Student: What surface of the target does this nanobody cover?

Tutor: A mostly helical face of the histidine-containing phosphotransmitter protein from Aureobasidium pullulans, with exposed hydrophobic side chains bordered by acidic and polar ones. The structures and outcomes we discuss are computed, with each model judged at its binding interface, and none is measured.

Student: Here is the target: MPAADTRSEEGSSGLPDFGDTIDVATFEQILEMDDDEEEREFSKSIVFDFFQQADSTFDKMDDYLEKKDLAQLSALGHFLKGSSATLGMTKVKESCEKIQHYGAHKDETGTRDEPDDEVCLKNLKAVIAQAKQEFKVVERQLRKFYHDDE

And the starting nanobody: QVQLQESGGGLVQAGGSLRLSCAASGRTFSIYAMGWFRQAPGKEREFVTAIHWRDGSTNYADSVKGRFTISRDNAKNTAYLQMNSLKPEDTAVYYCAGLFIIKDGGGYWALYWGQGTQVTVSS

Computed backbone of the complex, before any changes:
């Protein structure tokens, strides 16, 4: 694995300020796969495929909330956390980690047990709603970055 | 999880050819894309080429277009980089990178890097 310093300066890289929603150093690893910084079709396809994956995953989470299936919710949170981490989506990743923990009968940090299913389900409903909102913010930012309103 | 095994580096004279391989192995996954980056001493890592696994579309850095060809073997989960008409400026450590969907449970994206293979082109 290359030990490249992924820190970048805003002006020198040409990337917009994503604030704390996207870790630029992480996201740049995906952008480096583009051969044309003006078109960026390779990274765009990766990011837009993730948008479809995330939408599908949130729909599944709504279904499992109705079924009260904590184990499946934990699994979905874990997997969406991994994808978000790979693309540098820091806020979404953090909320998905909480989904993973609550679905595993833990508190939001994963360090204490929460054996009451109804407490876990209440927390899951709130944090899934939060994750969806955080995803909408990131999606809007990245659609602007790729000049795509679709 | 997933491991990338690179091979095919070495020493070659200018004008010569080398073929690099990068094989993905591990638990259940789908390959989304694979590619190569390179880093010469004292320089920043640079993109060389990548291939989309599903449709086979490719991207090449301008410095290698017409000389390098990326290909894939879906049955072996392996990407190949054919390097022709090699120049001394192609001397670098070549790193394979792969973007995967890990299918354990619900699936998730993961980016993996190989350990690198040295390519040295003598004048």
């Amino acid at each position: 694995m290359p030990a490249a310093d992924t820190r970048s300066e805003e002006g020198s890289s040409g990337l917009p300020d994503f604030g704390d929603t996207i870790d630029v150093a992480t996201f740049e690893q995906i952008l480096e796969m583009d051969d044309d910084e003006e078109e960026r079709e390779f990274s765009k396809s990766i990011v837009f495929d993730f948008f479809q994956q995330a939408d599908s995953t949130f729909d599944k989470m709504d279904d499992y909330l109705e079924k009260k299936d904590l184990a499946q919710l934990s699994a979905l949170g874990h997997f969406l956390k991994g994808s978000s981490a790979t693309l540098g989506m820091t806020k979404v990743k953090e909320s998905c980690e909480k989904i993973q923990h609550y679905g595993a009968h833990k508190d939001e940090t994963g360090t204490r047990d929460e054996p009451d299913d109804e407490v876990c389900l209440k927390n899951l409903k709130a944090v899934i709603a939060q994750a969806k909102q955080e995803f909408k913010v990131v999606e809007r930012q990245l659609r602007k970055f790729y000049h795509d309103d679709e | 999880q997933v491991q990338l095994q690179e091979s095919g580096g070495g020493l070659v004279q200018a004008g010569g050819s080398l073929r690099l391989s990068c094989a993905a192995s591990g638990r259940t996954f789908s390959i989304y894309a694979m590619g190569w980056f390179r880093q010469a001493p004292g320089k920043e890592r640079e993109f060389v080429t990548a291939i989309h696994w599903r449709d086979g579309s490719t991207n090449y850095a301008d410095s290698v277009k017409g000389r390098f060809t990326i290909s894939r073997d879906n049955a072996k989960n392996t990407a190949y980089l054919q390097m022709n008409s090699l120049k001394p400026e192609d001397t670098a450590v070549y790193y394979c990178a792969g973007l995967f969907i890990i299918k354990d449970g619900g699936g998730y994206w993961a980016l993996y890097w190989g350990q690198g293979t040295q390519v040295t082109v003598s004048s």

With each chain numbered sequentially rather than by an antibody scheme, what does the binder's L111F do?

Tutor: It scores above the start and becomes the best design so far. In CDR3, leucine touches the target's Q29, whereas phenylalanine reaches I30 and M33. The larger ring probably suits that hydrophobic pair, although the binder's Y32 and W109 each lose a hydrogen bond.

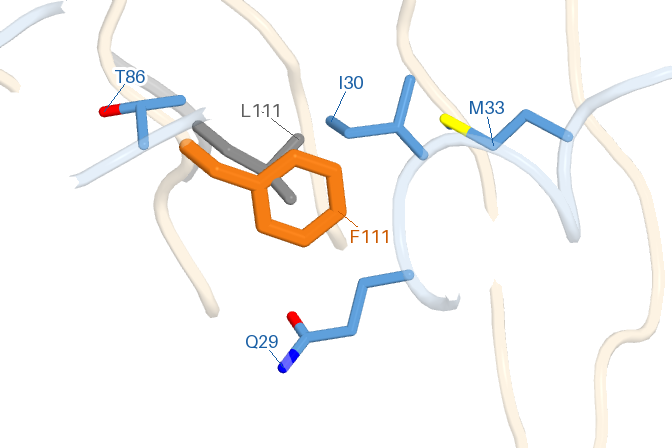
L111F beside the target's Q29, I30, M33 and T86, with the old side chain gray, the new one orange and target residues blue. Only one of the repeated predictions is pictured each time, with dashes for its possible hydrogen bonds; a bond that most other predictions lack is treated as absent in the text.

Student: What about Y32W+Y108D+F111Y?

Tutor: That is a large predicted loss, with no reliable bound structure. It disturbs Y32 in CDR1, which lies against the target's F42 and I46 and hydrogen-bonds to S45, along with two CDR3 rings. The blame cannot be assigned to one substitution.

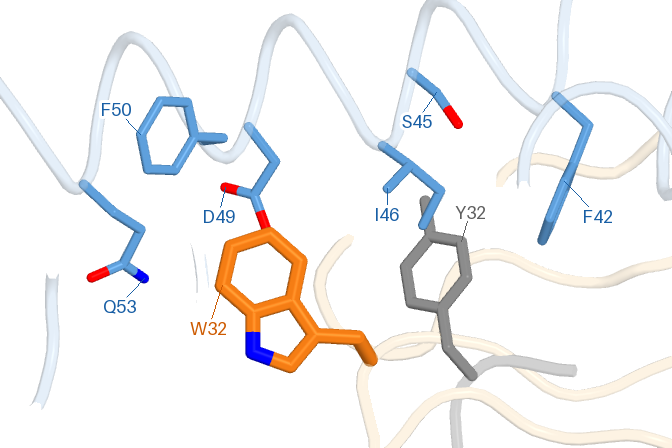
Y32W near the target's F42, S45, I46 and D49.

Student: And Y108R alone?

Tutor: It is predicted to bind more weakly. Tyrosine rests on the target's F79 and G82, while arginine keeps only G82, and the binder shifts. A flexible, charged side chain seems a poor cover for this nonpolar spot.

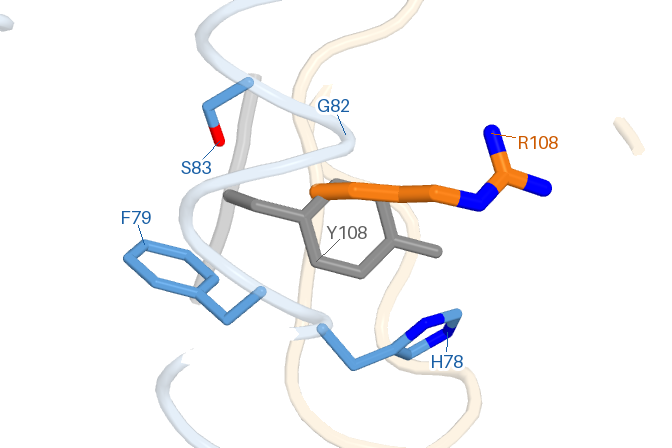
Y108R with the target's H78, F79, G82 and S83.

Student: How does Y32R+T58S+Y108D fare?

Tutor: It scores far below the best design so far, and the model cannot place it reliably. T58 in CDR2 only grazes the target's D35, so the likelier trouble is putting charges where two tyrosines cover hydrophobic surface.

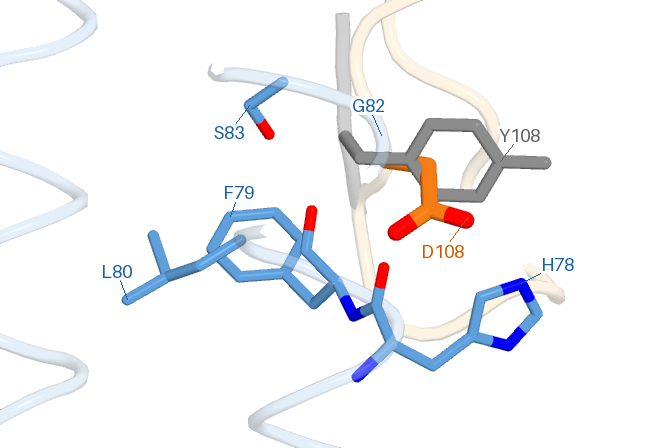
Y108D near the target's F79, G82 and S83.

Student: What happens with Y32F+G106R+Y108V?

Tutor: The combination is computed to be strongly unfavorable and yields no dependable complex. It removes the hydroxyl that Y32 offers the target's S45, puts a bulky charge near the target's F79, and shrinks residue 108. Their effects cannot be separated here.

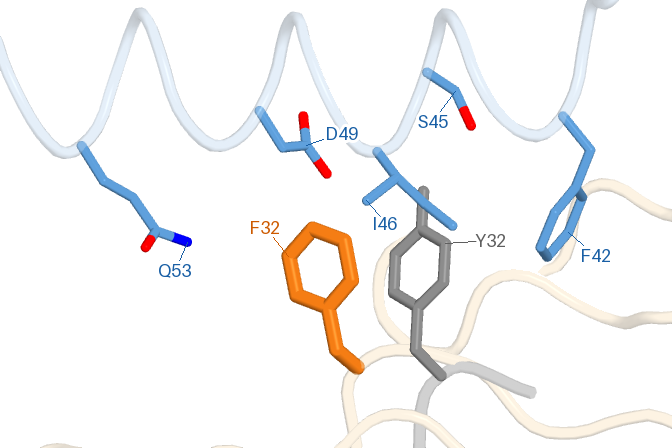
Y32F near the target's F42, S45 and I46.

Student: What does F111N do?

Tutor: It is predicted to be very harmful, leaving the binding position uncertain. Asparagine is short and polar, so it presumably cannot replace the ring against the target's I30 and M33.

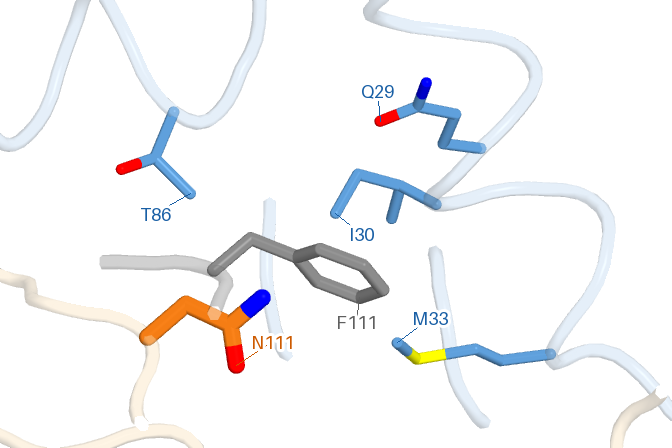
F111N with the target's Q29, I30, M33 and T86.

Student: And T58S+G106N+Y108V?

Tutor: That is a predicted gain, and all three substitutions carry forward. V108 keeps tyrosine's contacts with the target's F79 and G82. N106 lies against the target's L76 and F79, where glycine hardly touches, and S58 makes no lasting contact. The binder also shifts, bringing its framework F47 against the target's D34 and D35. This design alone does not say which substitution helps.

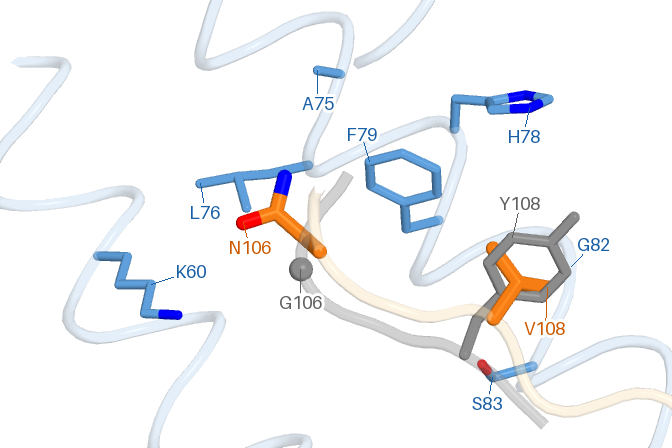
Y108V+G106N near the target's L76, F79 and G82.

Student: What about H52R+S57G+V108R?

Tutor: It scores below the best design so far. In CDR2, R52 keeps histidine's contact with the target's F42 and adds a salt bridge to D49, while residue 57 only brushes F42 either way. But R108 loses the target's F79, which may outweigh the new charge pair.

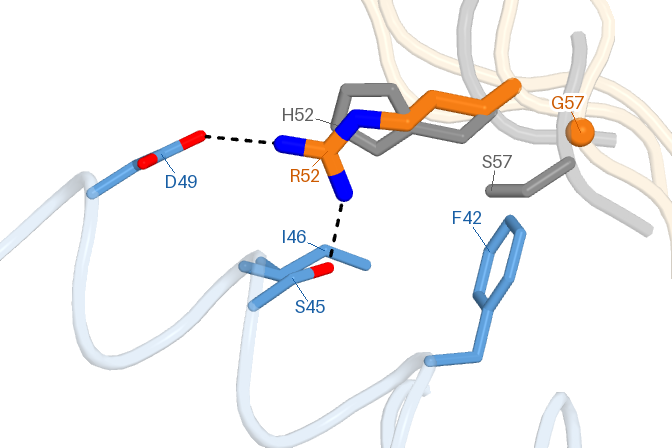
H52R+S57G near the target's F42, S45, I46 and D49.

Student: How does N106P+A110V+F111Q do?

Tutor: It is predicted to bind far more weakly, with no trustworthy arrangement. Proline constrains CDR3, and valine adds bulk near the target's T86. Glutamine replaces the ring covering the target's Q29, I30 and M33, which resembles F111N and makes it a plausible culprit.

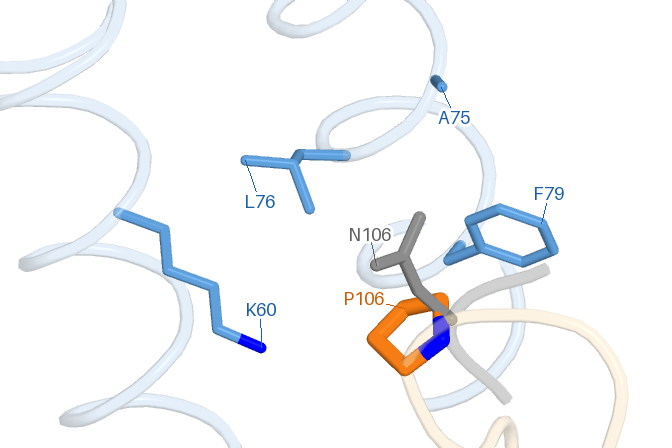
N106P near the target's L76 and F79.

Student: And Y32F+G35E+F111Y?

Tutor: A large predicted loss, without a credible bound model. Y32F removes the hydroxyl that now bonds to the target's D49. G35E in CDR1 introduces bulk and charge near the target's M33, and F111Y adds a hydroxyl near the same residue. Any of these could contribute.

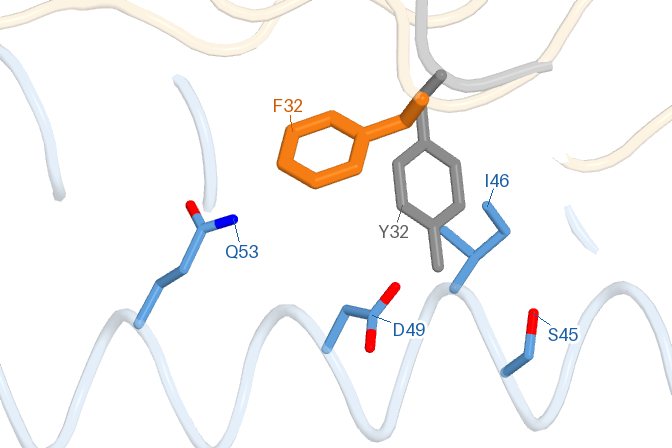
Y32F near the target's I46 and D49.

Student: What comes of F100V+V108Y+W109R?

Tutor: It scores far below the best design so far, and no convincing complex forms. F100 has no persistent target contact, but W109 lies among the target's I46, D49, F50, Q53 and S83. Its side chain hydrogen-bonds to Q53, and its backbone to S83 and T86. Arginine probably suits that partly hydrophobic site poorly, though it is not tested alone.

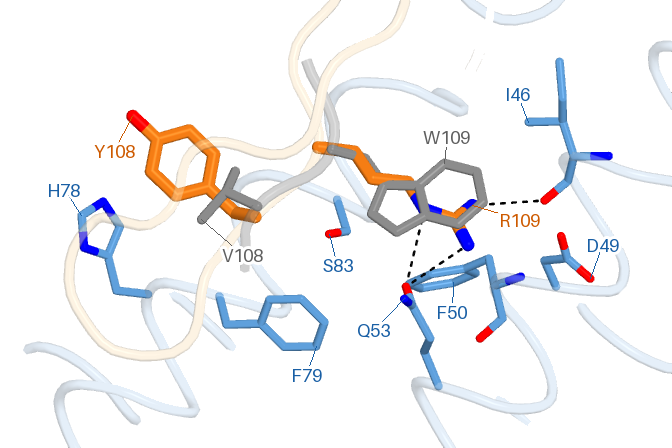
W109R+V108Y near the target's I46, F50, Q53, F79 and S83.

Student: What about V108Y by itself?

Tutor: It is computed to be unfavorable. Both side chains touch the target's F79 and G82, so the contacts do not explain the difference. It does suggest that valine contributes to the gain from T58S+G106N+Y108V.

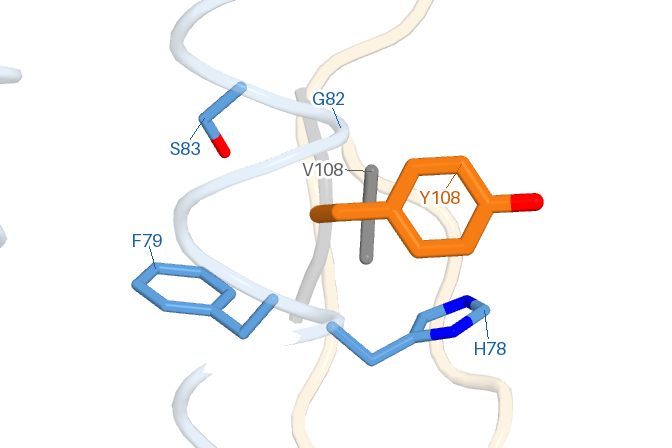
V108Y with the target's H78, F79, G82 and S83.

Student: And Y32S+N106G+V108Y?

Tutor: Together they are predicted to be harmless, scoring about level, and are not kept. S32 touches the target's F42 instead of I46 and D49, G106 loses its contacts, and Y108 keeps only F79. The binder shifts, and its H52 and N59 gain hydrogen bonds to the target's backbone from E32 to D34, perhaps compensating. So tyrosine at binder position 32 appears replaceable, at least in this setting.

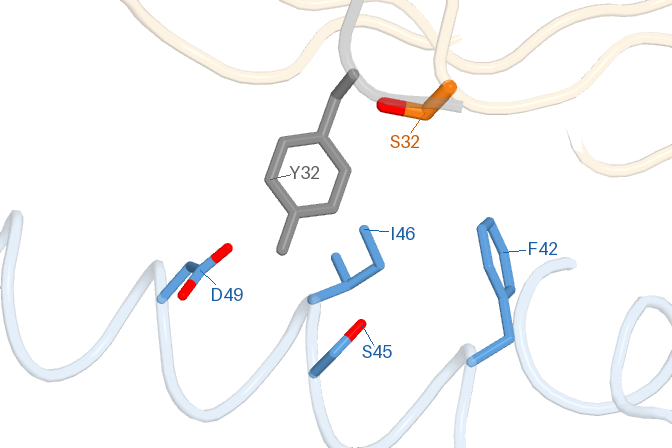
Y32S near the target's F42, S45, I46 and D49.

Student: What does V108R do alone?

Tutor: It is predicted to bind much more weakly. Arginine keeps the target's F79 but loses G82, and the binder's F47 comes away from the target's D34. In each modelled complex with R108, it covers only part of the patch that valine spans, which may explain its cost.

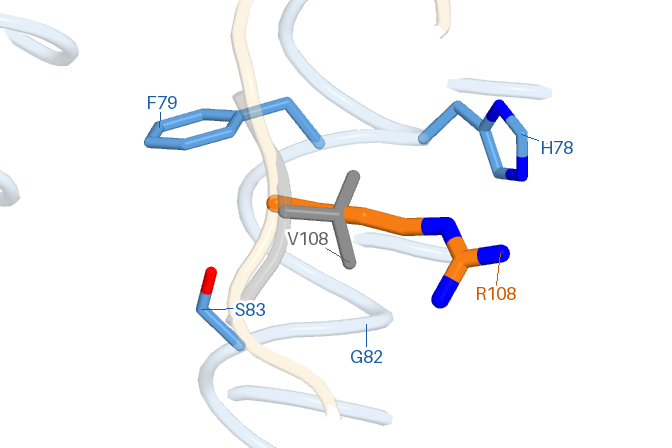
V108R with the target's H78, F79, G82 and S83.

Student: How about S57G+N106G+W109Y?

Tutor: This is predicted to be helpful and becomes the best design so far. Y109 keeps tryptophan's backbone hydrogen bonds and its packing against the target's I46, F50 and S83. It gives up D49 and Q53, but gains packing on T86 and a hydrogen bond to the backbone of I46. G57 and G106 scarcely touch the target. As the binder shifts, its H52 bonds to the backbone of the target's M33, and its Y32 trades D49 for F42. Tyrosine's fit is a plausible cause, but the glycines may matter too.

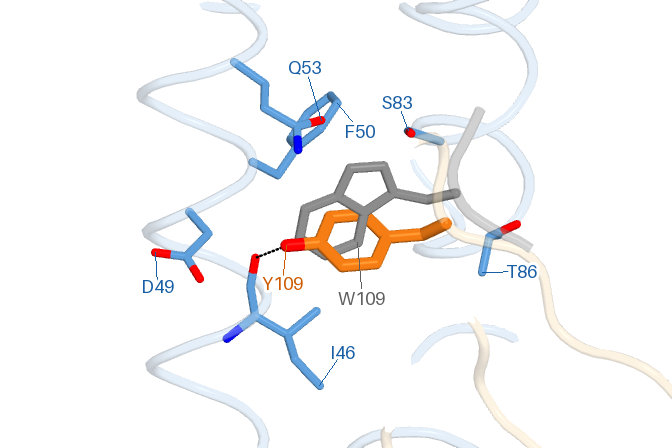
W109Y among the target's I46, D49, F50, Q53, S83 and T86.

Student: And H52Y?

Tutor: It is computed to be strongly unfavorable. Tyrosine keeps histidine's contacts with the target's M33, D35 and F42, and even adds a hydrogen bond to the backbone of D35. However, the binder's Y109 loses its bond to the target's I46. The larger ring may unsettle the fit, but the contacts do not readily explain so large a loss.

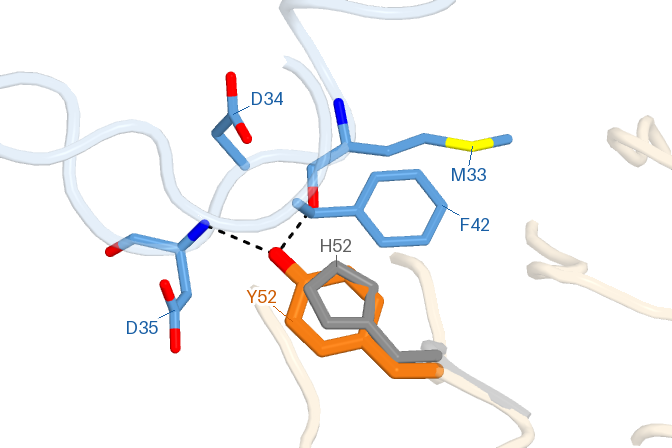
H52Y with the target's M33, D34, D35 and F42.

Student: Which design is best overall?

Tutor: The one carrying S57G+T58S+Y108V+W109Y+L111F, with position 106 back at glycine. It scores far above the start, and its interface is predicted with confidence.

Its sequence is: QVQLQESGGGLVQAGGSLRLSCAASGRTFSIYAMGWFRQAPGKEREFVTAIHWRDGGSNYADSVKGRFTISRDNAKNTAYLQMNSLKPEDTAVYYCAGLFIIKDGGGVYAFYWGQGTQVTVSS

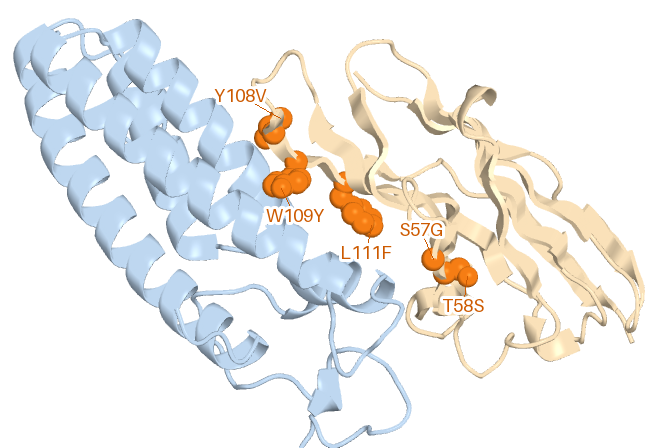
The whole final complex, with the target pale blue, the binder pale orange and side chains that differ from the start as orange spheres.

Student: What does this target want from a binder?

Tutor: The predictions favor nonpolar cover from CDR3. That means phenylalanine at 111 over the target's I30 and M33, and compact valine at 108 over F79 and G82. At 109 they favor an aromatic residue against the target's I46 and F50, with its backbone bonded to S83 and T86. The best design has tyrosine there.

Around that core, the binder's Y32 covers the target's F42 and I46, while H52 and N59 hydrogen-bond to the target's backbone from E32 to D34. The predictions argue against arginine at 108, a small polar residue at 111 and tyrosine at 52, even where a substitution adds a hydrogen bond.